The target is an Ig-like domain-containing protein: MIFCYIFTGDVRQFSEFYFANEPQDMTVERDVPTMFNCMAIGNPKPTIEWKKDGTFLNLFGEMRRSILNNGSLRFSNIIHNKNEKPDEGLYQCVASVDSLGTIVSRMARLQVACKYISYSSNYGLMLDE

The starting binder is a nanobody, numbered sequentially rather than by an antibody scheme: QLQLVESGGGLVQAGGSMRLSCAASGTINLYYMGWHRQAPGKQRELVARIIGRRIDYDDSVKGRFTISRDNTKNTVYLQMNSLKVEDTAVYYCAATPVAYQGGVVEKPYWGQGTQVTVSS

The two are predicted to dock like this:
């Protein structure tokens, strides 16, 4: 949490600028939808961008991944196969307010599980072995 | 917390059909939605599961059962055709998050169950 203040003439103000929700490490199967959560609080409302492996994502015109109004990064499906593994990696939410600067969230790892194990008595996502 | 309510169970003759419904209290698009069943003296077993466009069926019901969902109504359906006496069980709706985060494994959400009885 970063607290900033702005001095404007005879009035002193404190402006809060922080993440109310940060992305967490995630394990998910391929070919399913998922989402990294992110919500930043600030005045004016922060602009949210996302990094993957240190590089800003270019989502212009893309249909599979999008940044939601609350700042979360949505995947309509996870791609993971022998030839390409574009979704695995380290993600970071980046929030900016022109007058206050830029803050970055924790790094969150996306891992893709080998299979979903549910045939006996367990439900949910499990890593093989 | 997501809440699930099943409906549509009852008594049916062998060879008949029945449709189960599962209404969710919230958005279901990031959950594995599924139907499980538990026959007397047996363990609860997965029958069918749906997430996005991916659908999985237990081998014993393939070709006879169809799972579907309506995300605008937050409802999942199980159409059961060509019913057999062996399909007699309590059927449970389940919702499991598609991913687990922060090293915490979330338990599935379960409905109350609905009895399906297939008579010969």
């Amino acid at each position: 949490m970063i607290f900033c203040y702005i001095f404007t003439g005879d009035v002193r103000q404190f402006s809060e600028f922080y993440f109310a929700n940060e992305p967490q490490d995630m394990t998910v199967e391929r070919d399913v939808p998922t989402m990294f959560n992110c919500m930043a609080i600030g005045n004016p409302k922060p602009t949210i961008e996302w990094k993957k492996d240190g590089t800003f994502l270019n989502l212009f015109g893309e249909m599979r991944r999008s940044i939601l109004n609350n700042g979360s990064l949505r995947f309509s499906n996870i791609i993971h196969n022998k030839n390409e593994k574009p979704d695995e990696g380290l993600y970071q939410c980046v929030a900016s307010v022109d007058s206050l600067g830029t803050i970055v969230s924790r790094m969150a790892r996306l891992q893709v599980a080998c299979k979903y194990i549910s045939y006996s008595s367990n439900y949910g996502l499990m890593l093989d072995e | 917390q997501l809440q699930l309510v099943e409906s549509g169970g009852g008594l049916v003759q062998a060879g008949g059909s029945m449709r189960l419904s599962c209404a969710a209290s919230g958005t279901i698009n990031l959950y594995y939605m599924g139907w499980h069943r538990q026959a007397p003296g047996k363990q609860r077993e997965l029958v069918a599961r749906i997430i996005g466009r991916r659908i999985d069926y237990d081998d014993s019901v393939k070709g006879r059962f169809t799972i579907s969902r309506d995300n605008t109504k937050n409802t999942v359906y199980l159409q059961m055709n060509s019913l057999k006496v062996e399909d007699t069980a309590v059927y449970y709706c389940a919702a499991t998050p598609v991913a687990y985060q922060g090293g915490v494994v979330e338990k599935p959400y379960w409905g109350q169950g609905t009895q399906v009885t297939v008579s010969s």

All structures are computed, and each effect on binding reflects a model's assessment of the interface rather than a measurement.

The first variant, Q101N, shortens a CDR3 side chain that lies against target M26. Predicted affinity falls, and the starting design remains the template. The variant cannot be placed reliably on the target, so a loss of reach toward M26 is only a possible explanation.

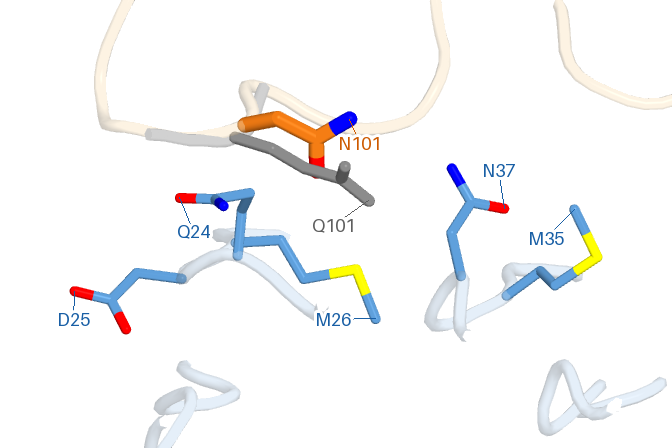
Q101N near target M26 and M35, with the old side chain in gray, the new one in orange and target residues in blue. These views use one predicted model apiece and draw its polar contacts as dashes; only those that persist from model to model count as bonds in the text.

V98T replaces a CDR3 valine that rests on target T34. Predicted affinity rises, and this variant becomes the template. In a shifted pose, T98 contacts target V32 and forms a main-chain hydrogen bond with target E29, while binder Y32 leaves V32 and binder R54 loses its salt bridge to E29. Threonine may suit the site by adding polarity to a similar branched shape.

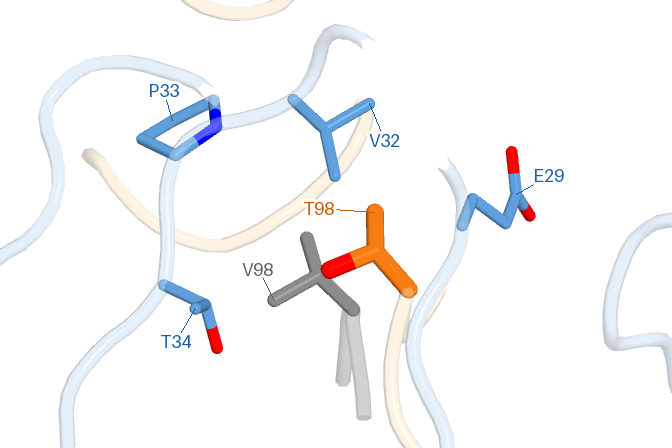
V98T with target E29, V32, P33 and T34.

In CDR1, N29E changes a residue that only grazes target P33. The variant is expected to be a stronger binder and is carried forward. The new glutamate forms a salt bridge with target R74, the likely source of the gain. Binder T96 and P97 also pick up contacts with target Y119.

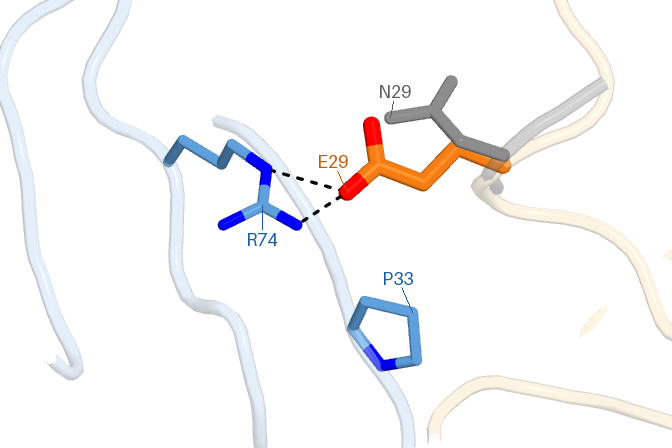
N29E beside target P33 and R74.

I51A trims a CDR2 side chain in contact with target V32 and P33. Predicted affinity increases, and the replacement joins the template. A51 keeps only V32. Binder R54 regains its salt bridge to target E29, binder R49 meets target Y116, and binder Y32 moves its packing from target E29 to V32. The backbone hydrogen bonds from binder P97 to target Y119 and from binder T98 to target E29 disappear. Less bulk probably lets the neighboring side chains settle more favorably.

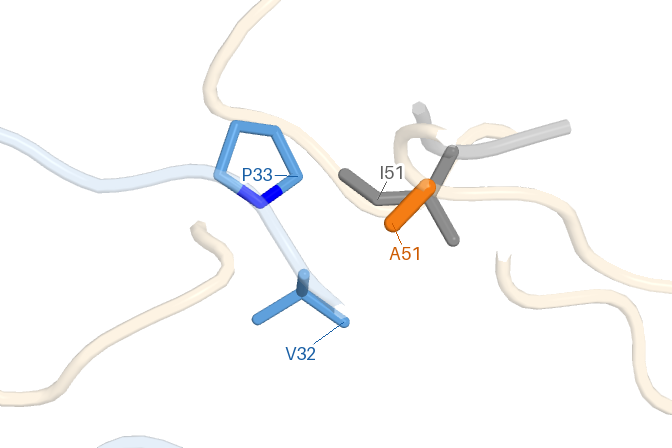
I51A with target V32 and P33.

G52Q adds a side chain where CDR2 makes marginal contact with target P33. Predicted affinity decreases, although Q52 now rests on P33 and binder V105 reaches target Y123. These contacts do not explain the decline; the loop may need glycine's small size or backbone freedom.

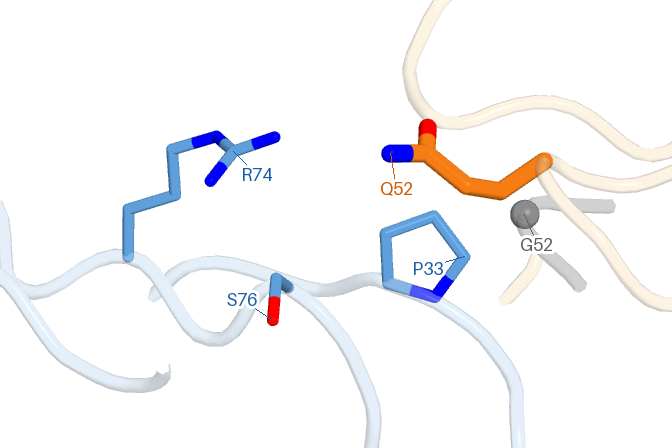
G52Q near target P33, R74 and S76.

L30I alters the branching of a CDR1 residue that lies across target P33, T34 and M35. Predicted affinity is essentially unchanged, and the template keeps leucine. I30 loses P33, and binder R49 loses target Y116, but hydrophobic contact with T34 and M35 persists and appears sufficient.

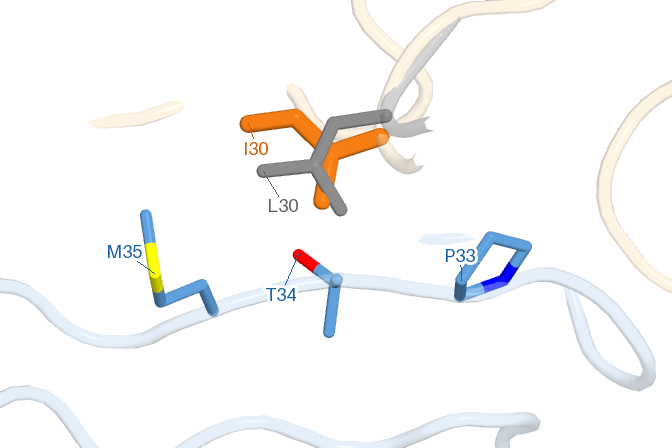
L30I with target P33, T34 and M35.

Y100N removes an aromatic ring from a CDR3 residue whose backbone hydrogen-bonds to that of target T27. With little change in predicted affinity, the replacement is not adopted. The bond survives a shift in pose, suggesting that this position works mainly through its main chain.

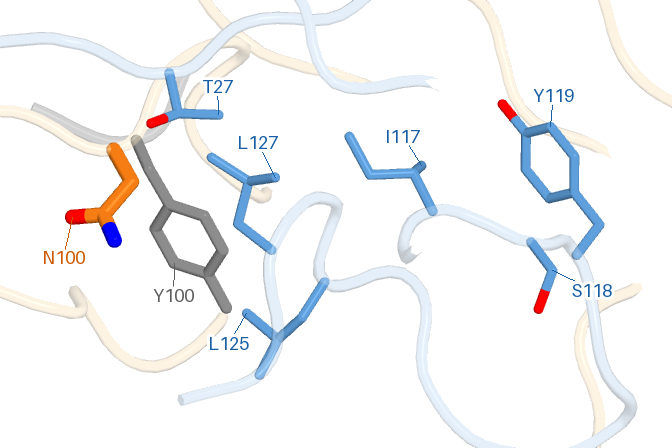
Y100N near target T27, Y119 and L125.

Q101W replaces the glutamine that, in the current template, contacts target M26 and hydrogen-bonds to the backbone of target M35. Predicted affinity falls sharply. Tryptophan lies against target Q24 and M26 but lacks the hydrogen bond, and binder Y32 gains packing against target E29. Together with Q101N, this suggests that the site needs an amide at glutamine's reach.

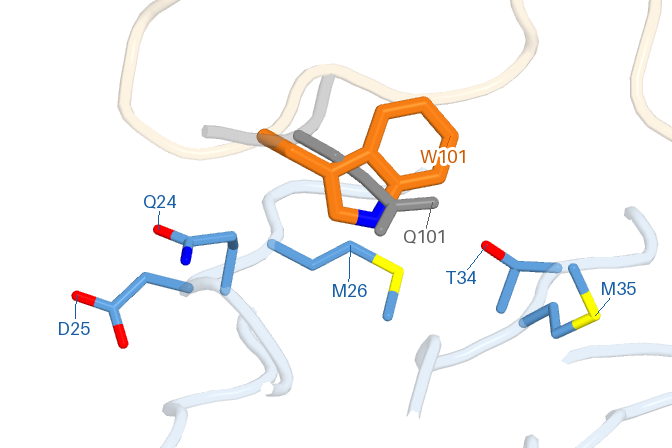
Q101W with target Q24, M26 and M35.

V105F enlarges a CDR3 residue that has no persistent contact with the target. Predicted affinity holds about level, and valine stays. Phenylalanine also fails to engage the target, which probably explains the tolerance.

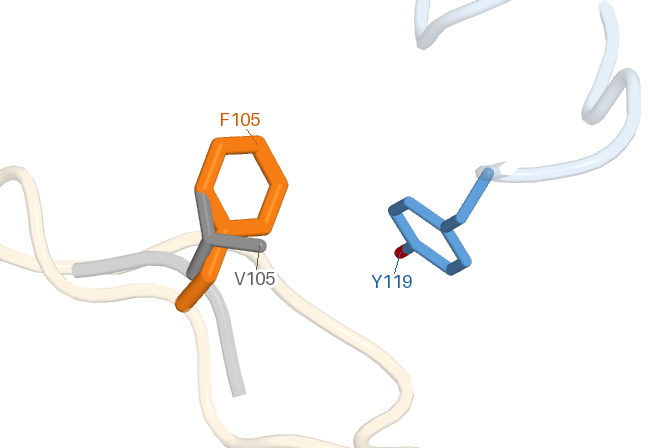
V105F shown with target Y119.

A99N puts an amide in place of the CDR3 methyl group that sits against target M26 and V28. This variant is expected to be a much weaker binder. N99 keeps those contacts and adds a hydrogen bond to target T34, while binder Y32 gains packing against target E29. The cost of fitting a larger polar group against this hydrophobic patch plausibly outweighs the new bond.

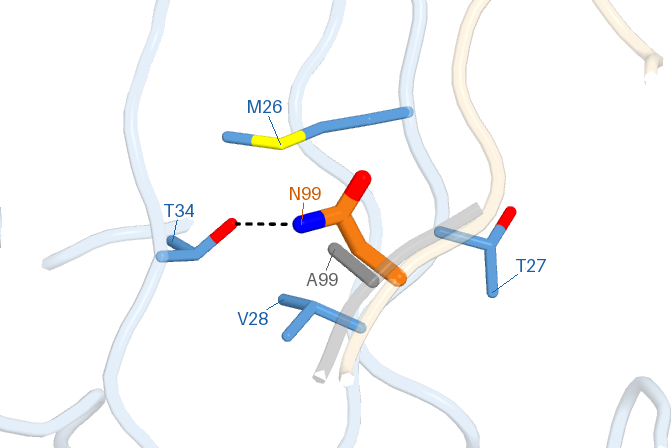
A99N among target M26, V28 and T34.

G52L places a hydrophobic side chain at the CDR2 glycine that skims target P33. Predicted affinity decreases steeply. Leucine contacts P33, as glutamine does. Since polar and nonpolar replacements both fare worse, crowding or backbone strain is a likelier cause than polarity.

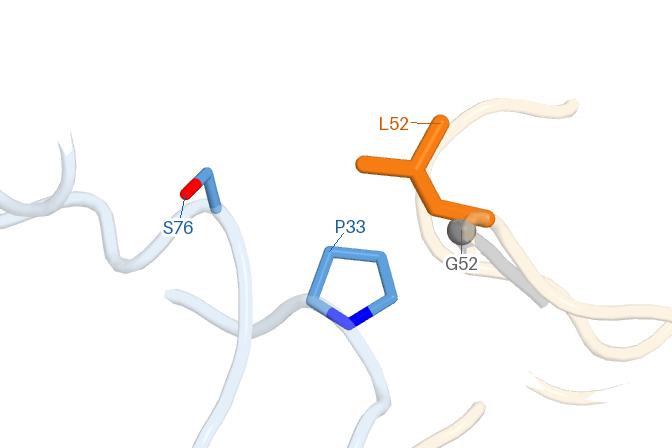
G52L beside target P33 and S76.

A99S adds a hydroxyl to the alanine lying against target M26 and V28. Predicted affinity stays about the same, so the template is unchanged. Serine keeps those contacts and, like asparagine, hydrogen-bonds to target T34. The comparison points to size as the main constraint, with little net benefit from the bond.

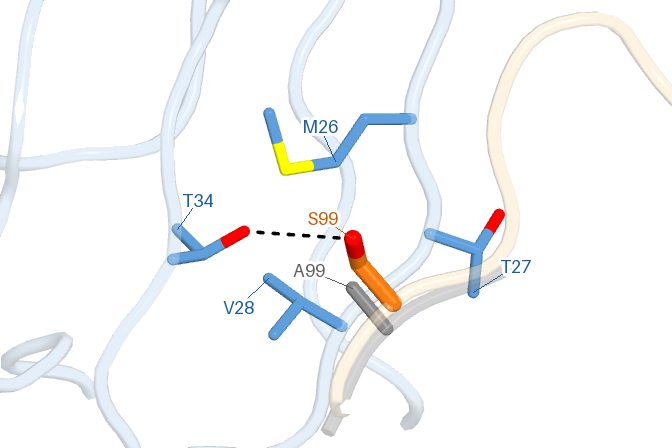
A99S among target M26, V28 and T34.

A51K introduces a long, positively charged side chain where alanine touches target V32. A large fall in predicted affinity follows. K51 forms a salt bridge with target E29, but the pose moves: binder R54 loses target E29 and D31, and binder R49 loses target Y116. Lysine appears to displace a better arrangement, consistent with the advantage of alanine over isoleucine.

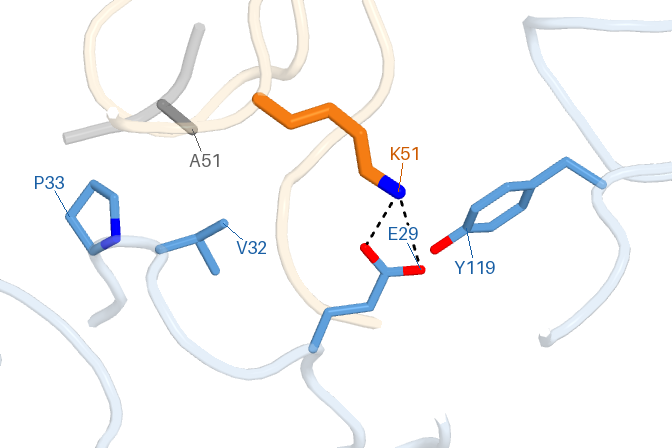
A51K with target E29, V32 and P33.

E106F exchanges a CDR3 glutamate without a stable target contact for an aromatic residue. Predicted affinity falls. F106 only brushes target Y123, while the hydrogen bonds from binder Q101 to target M35 and from binder G102 to target D25 are lost. The glutamate may therefore help indirectly, by supporting the loop's conformation.

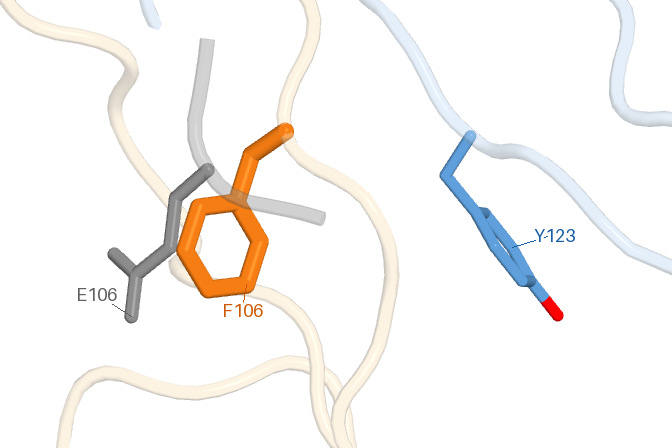
E106F near target Y123, with the old binder overlaid on the new pose.

R49T removes a CDR2 arginine that forms a salt bridge with target E29 and leans on target Y116. The variant is expected to bind about as well as the template and is not carried forward. The pose adjusts, and T49 makes no lasting target contact. The arginine may be dispensable because binder R54 also pairs with target E29.

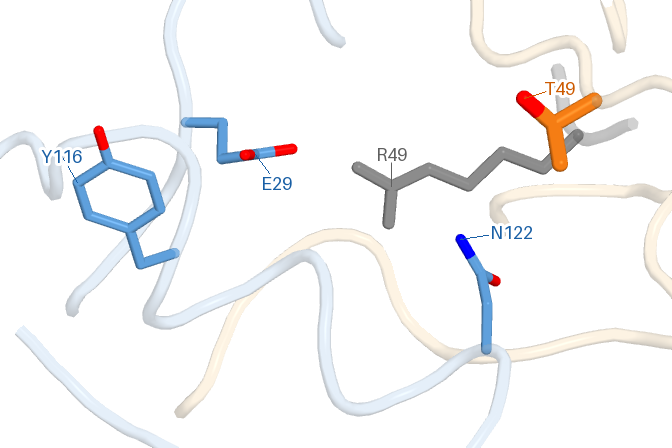
R49T with target E29 and Y116.

G102T replaces a CDR3 glycine that shares a main-chain hydrogen bond with target D25. Predicted affinity decreases. In the altered pose that bond is gone, T102 makes only slight contact with target T27, and binder Q101 loses target M26 and M35. Glycine probably permits a loop shape that a branched residue disfavors.

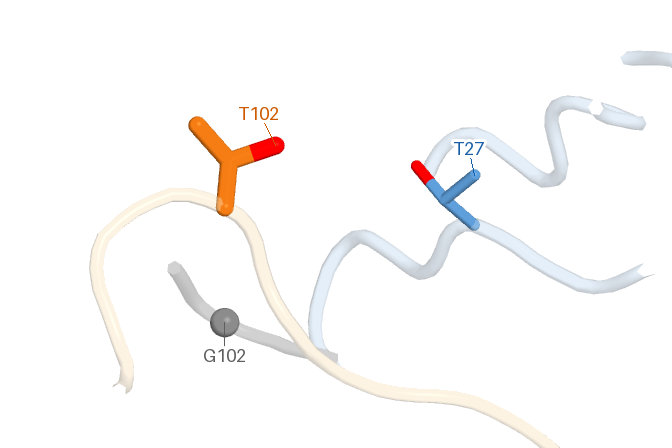
G102T near target T27, with the old binder overlaid on the new pose.

T98S takes a methyl group from the threonine that contacts target V32 and hydrogen-bonds to the backbone of target P33. The result is expected to be a weaker binder. Serine preserves these interactions and binder Y32 gains packing against target E29, so the contacts offer no clear explanation. Given the valine result, the position may benefit from branching and a hydroxyl together.

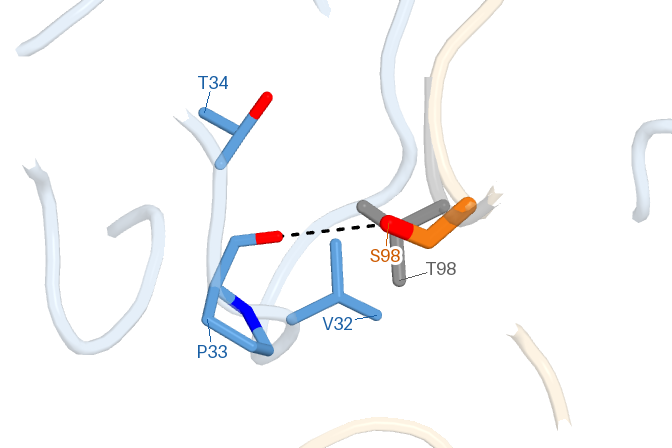
T98S with target V32, P33 and T34.

R54I removes the charge from a CDR2 residue that pairs with target E29 and lies along target D31 and V32. Predicted affinity falls. Isoleucine maintains the contacts with D31 and V32, leaving the missing salt bridge as the likely cause.

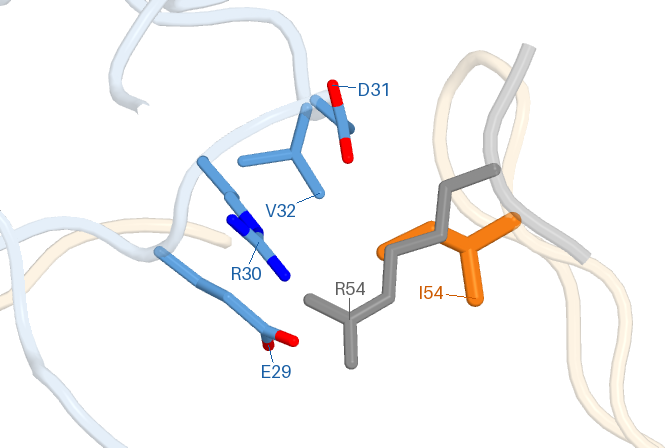
R54I beside target E29, D31 and V32.

The best design is N29E+I51A+V98T, which is expected to be a much stronger binder than the start, with moderate confidence in its modelled interface. Its sequence is: QLQLVESGGGLVQAGGSMRLSCAASGTIELYYMGWHRQAPGKQRELVARIAGRRIDYDDSVKGRFTISRDNTKNTVYLQMNSLKVEDTAVYYCAATPTAYQGGVVEKPYWGQGTQVTVSS

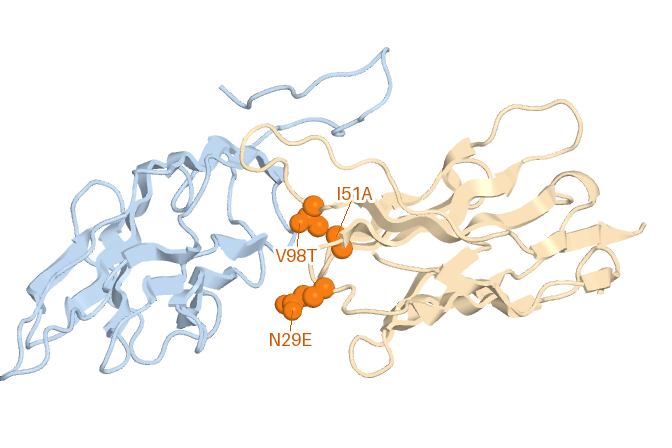
The final complex, with the target in pale blue, the binder in pale orange and the side chains that differ from the start as orange spheres.

The predictions favor a binder whose CDR3 follows the target segment from D25 to M35. Binder Y100 and G102 pair with the target backbone at T27 and D25, with the ring at 100 dispensable and glycine preferred at 102. Binder position 98 favors threonine, 99 a small residue such as alanine or serine, and 101 a glutamine that reaches the backbone of target M35. In CDR1, leucine or isoleucine at 30 covers target T34 and M35.

Complementary charges complete the modelled interface: binder E29 pairs with target R74, binder R54 with target E29, and binder R53, which is not varied, with target D31. Binder positions 49 and 105 tolerate the replacements tried. The predictions argue against bulk at binder positions 51, 52, 99 and 102, against a shorter amide or a large ring at 101, and against hydrophobic replacements for binder R54 or E106, even when the new side chain adds a contact of its own.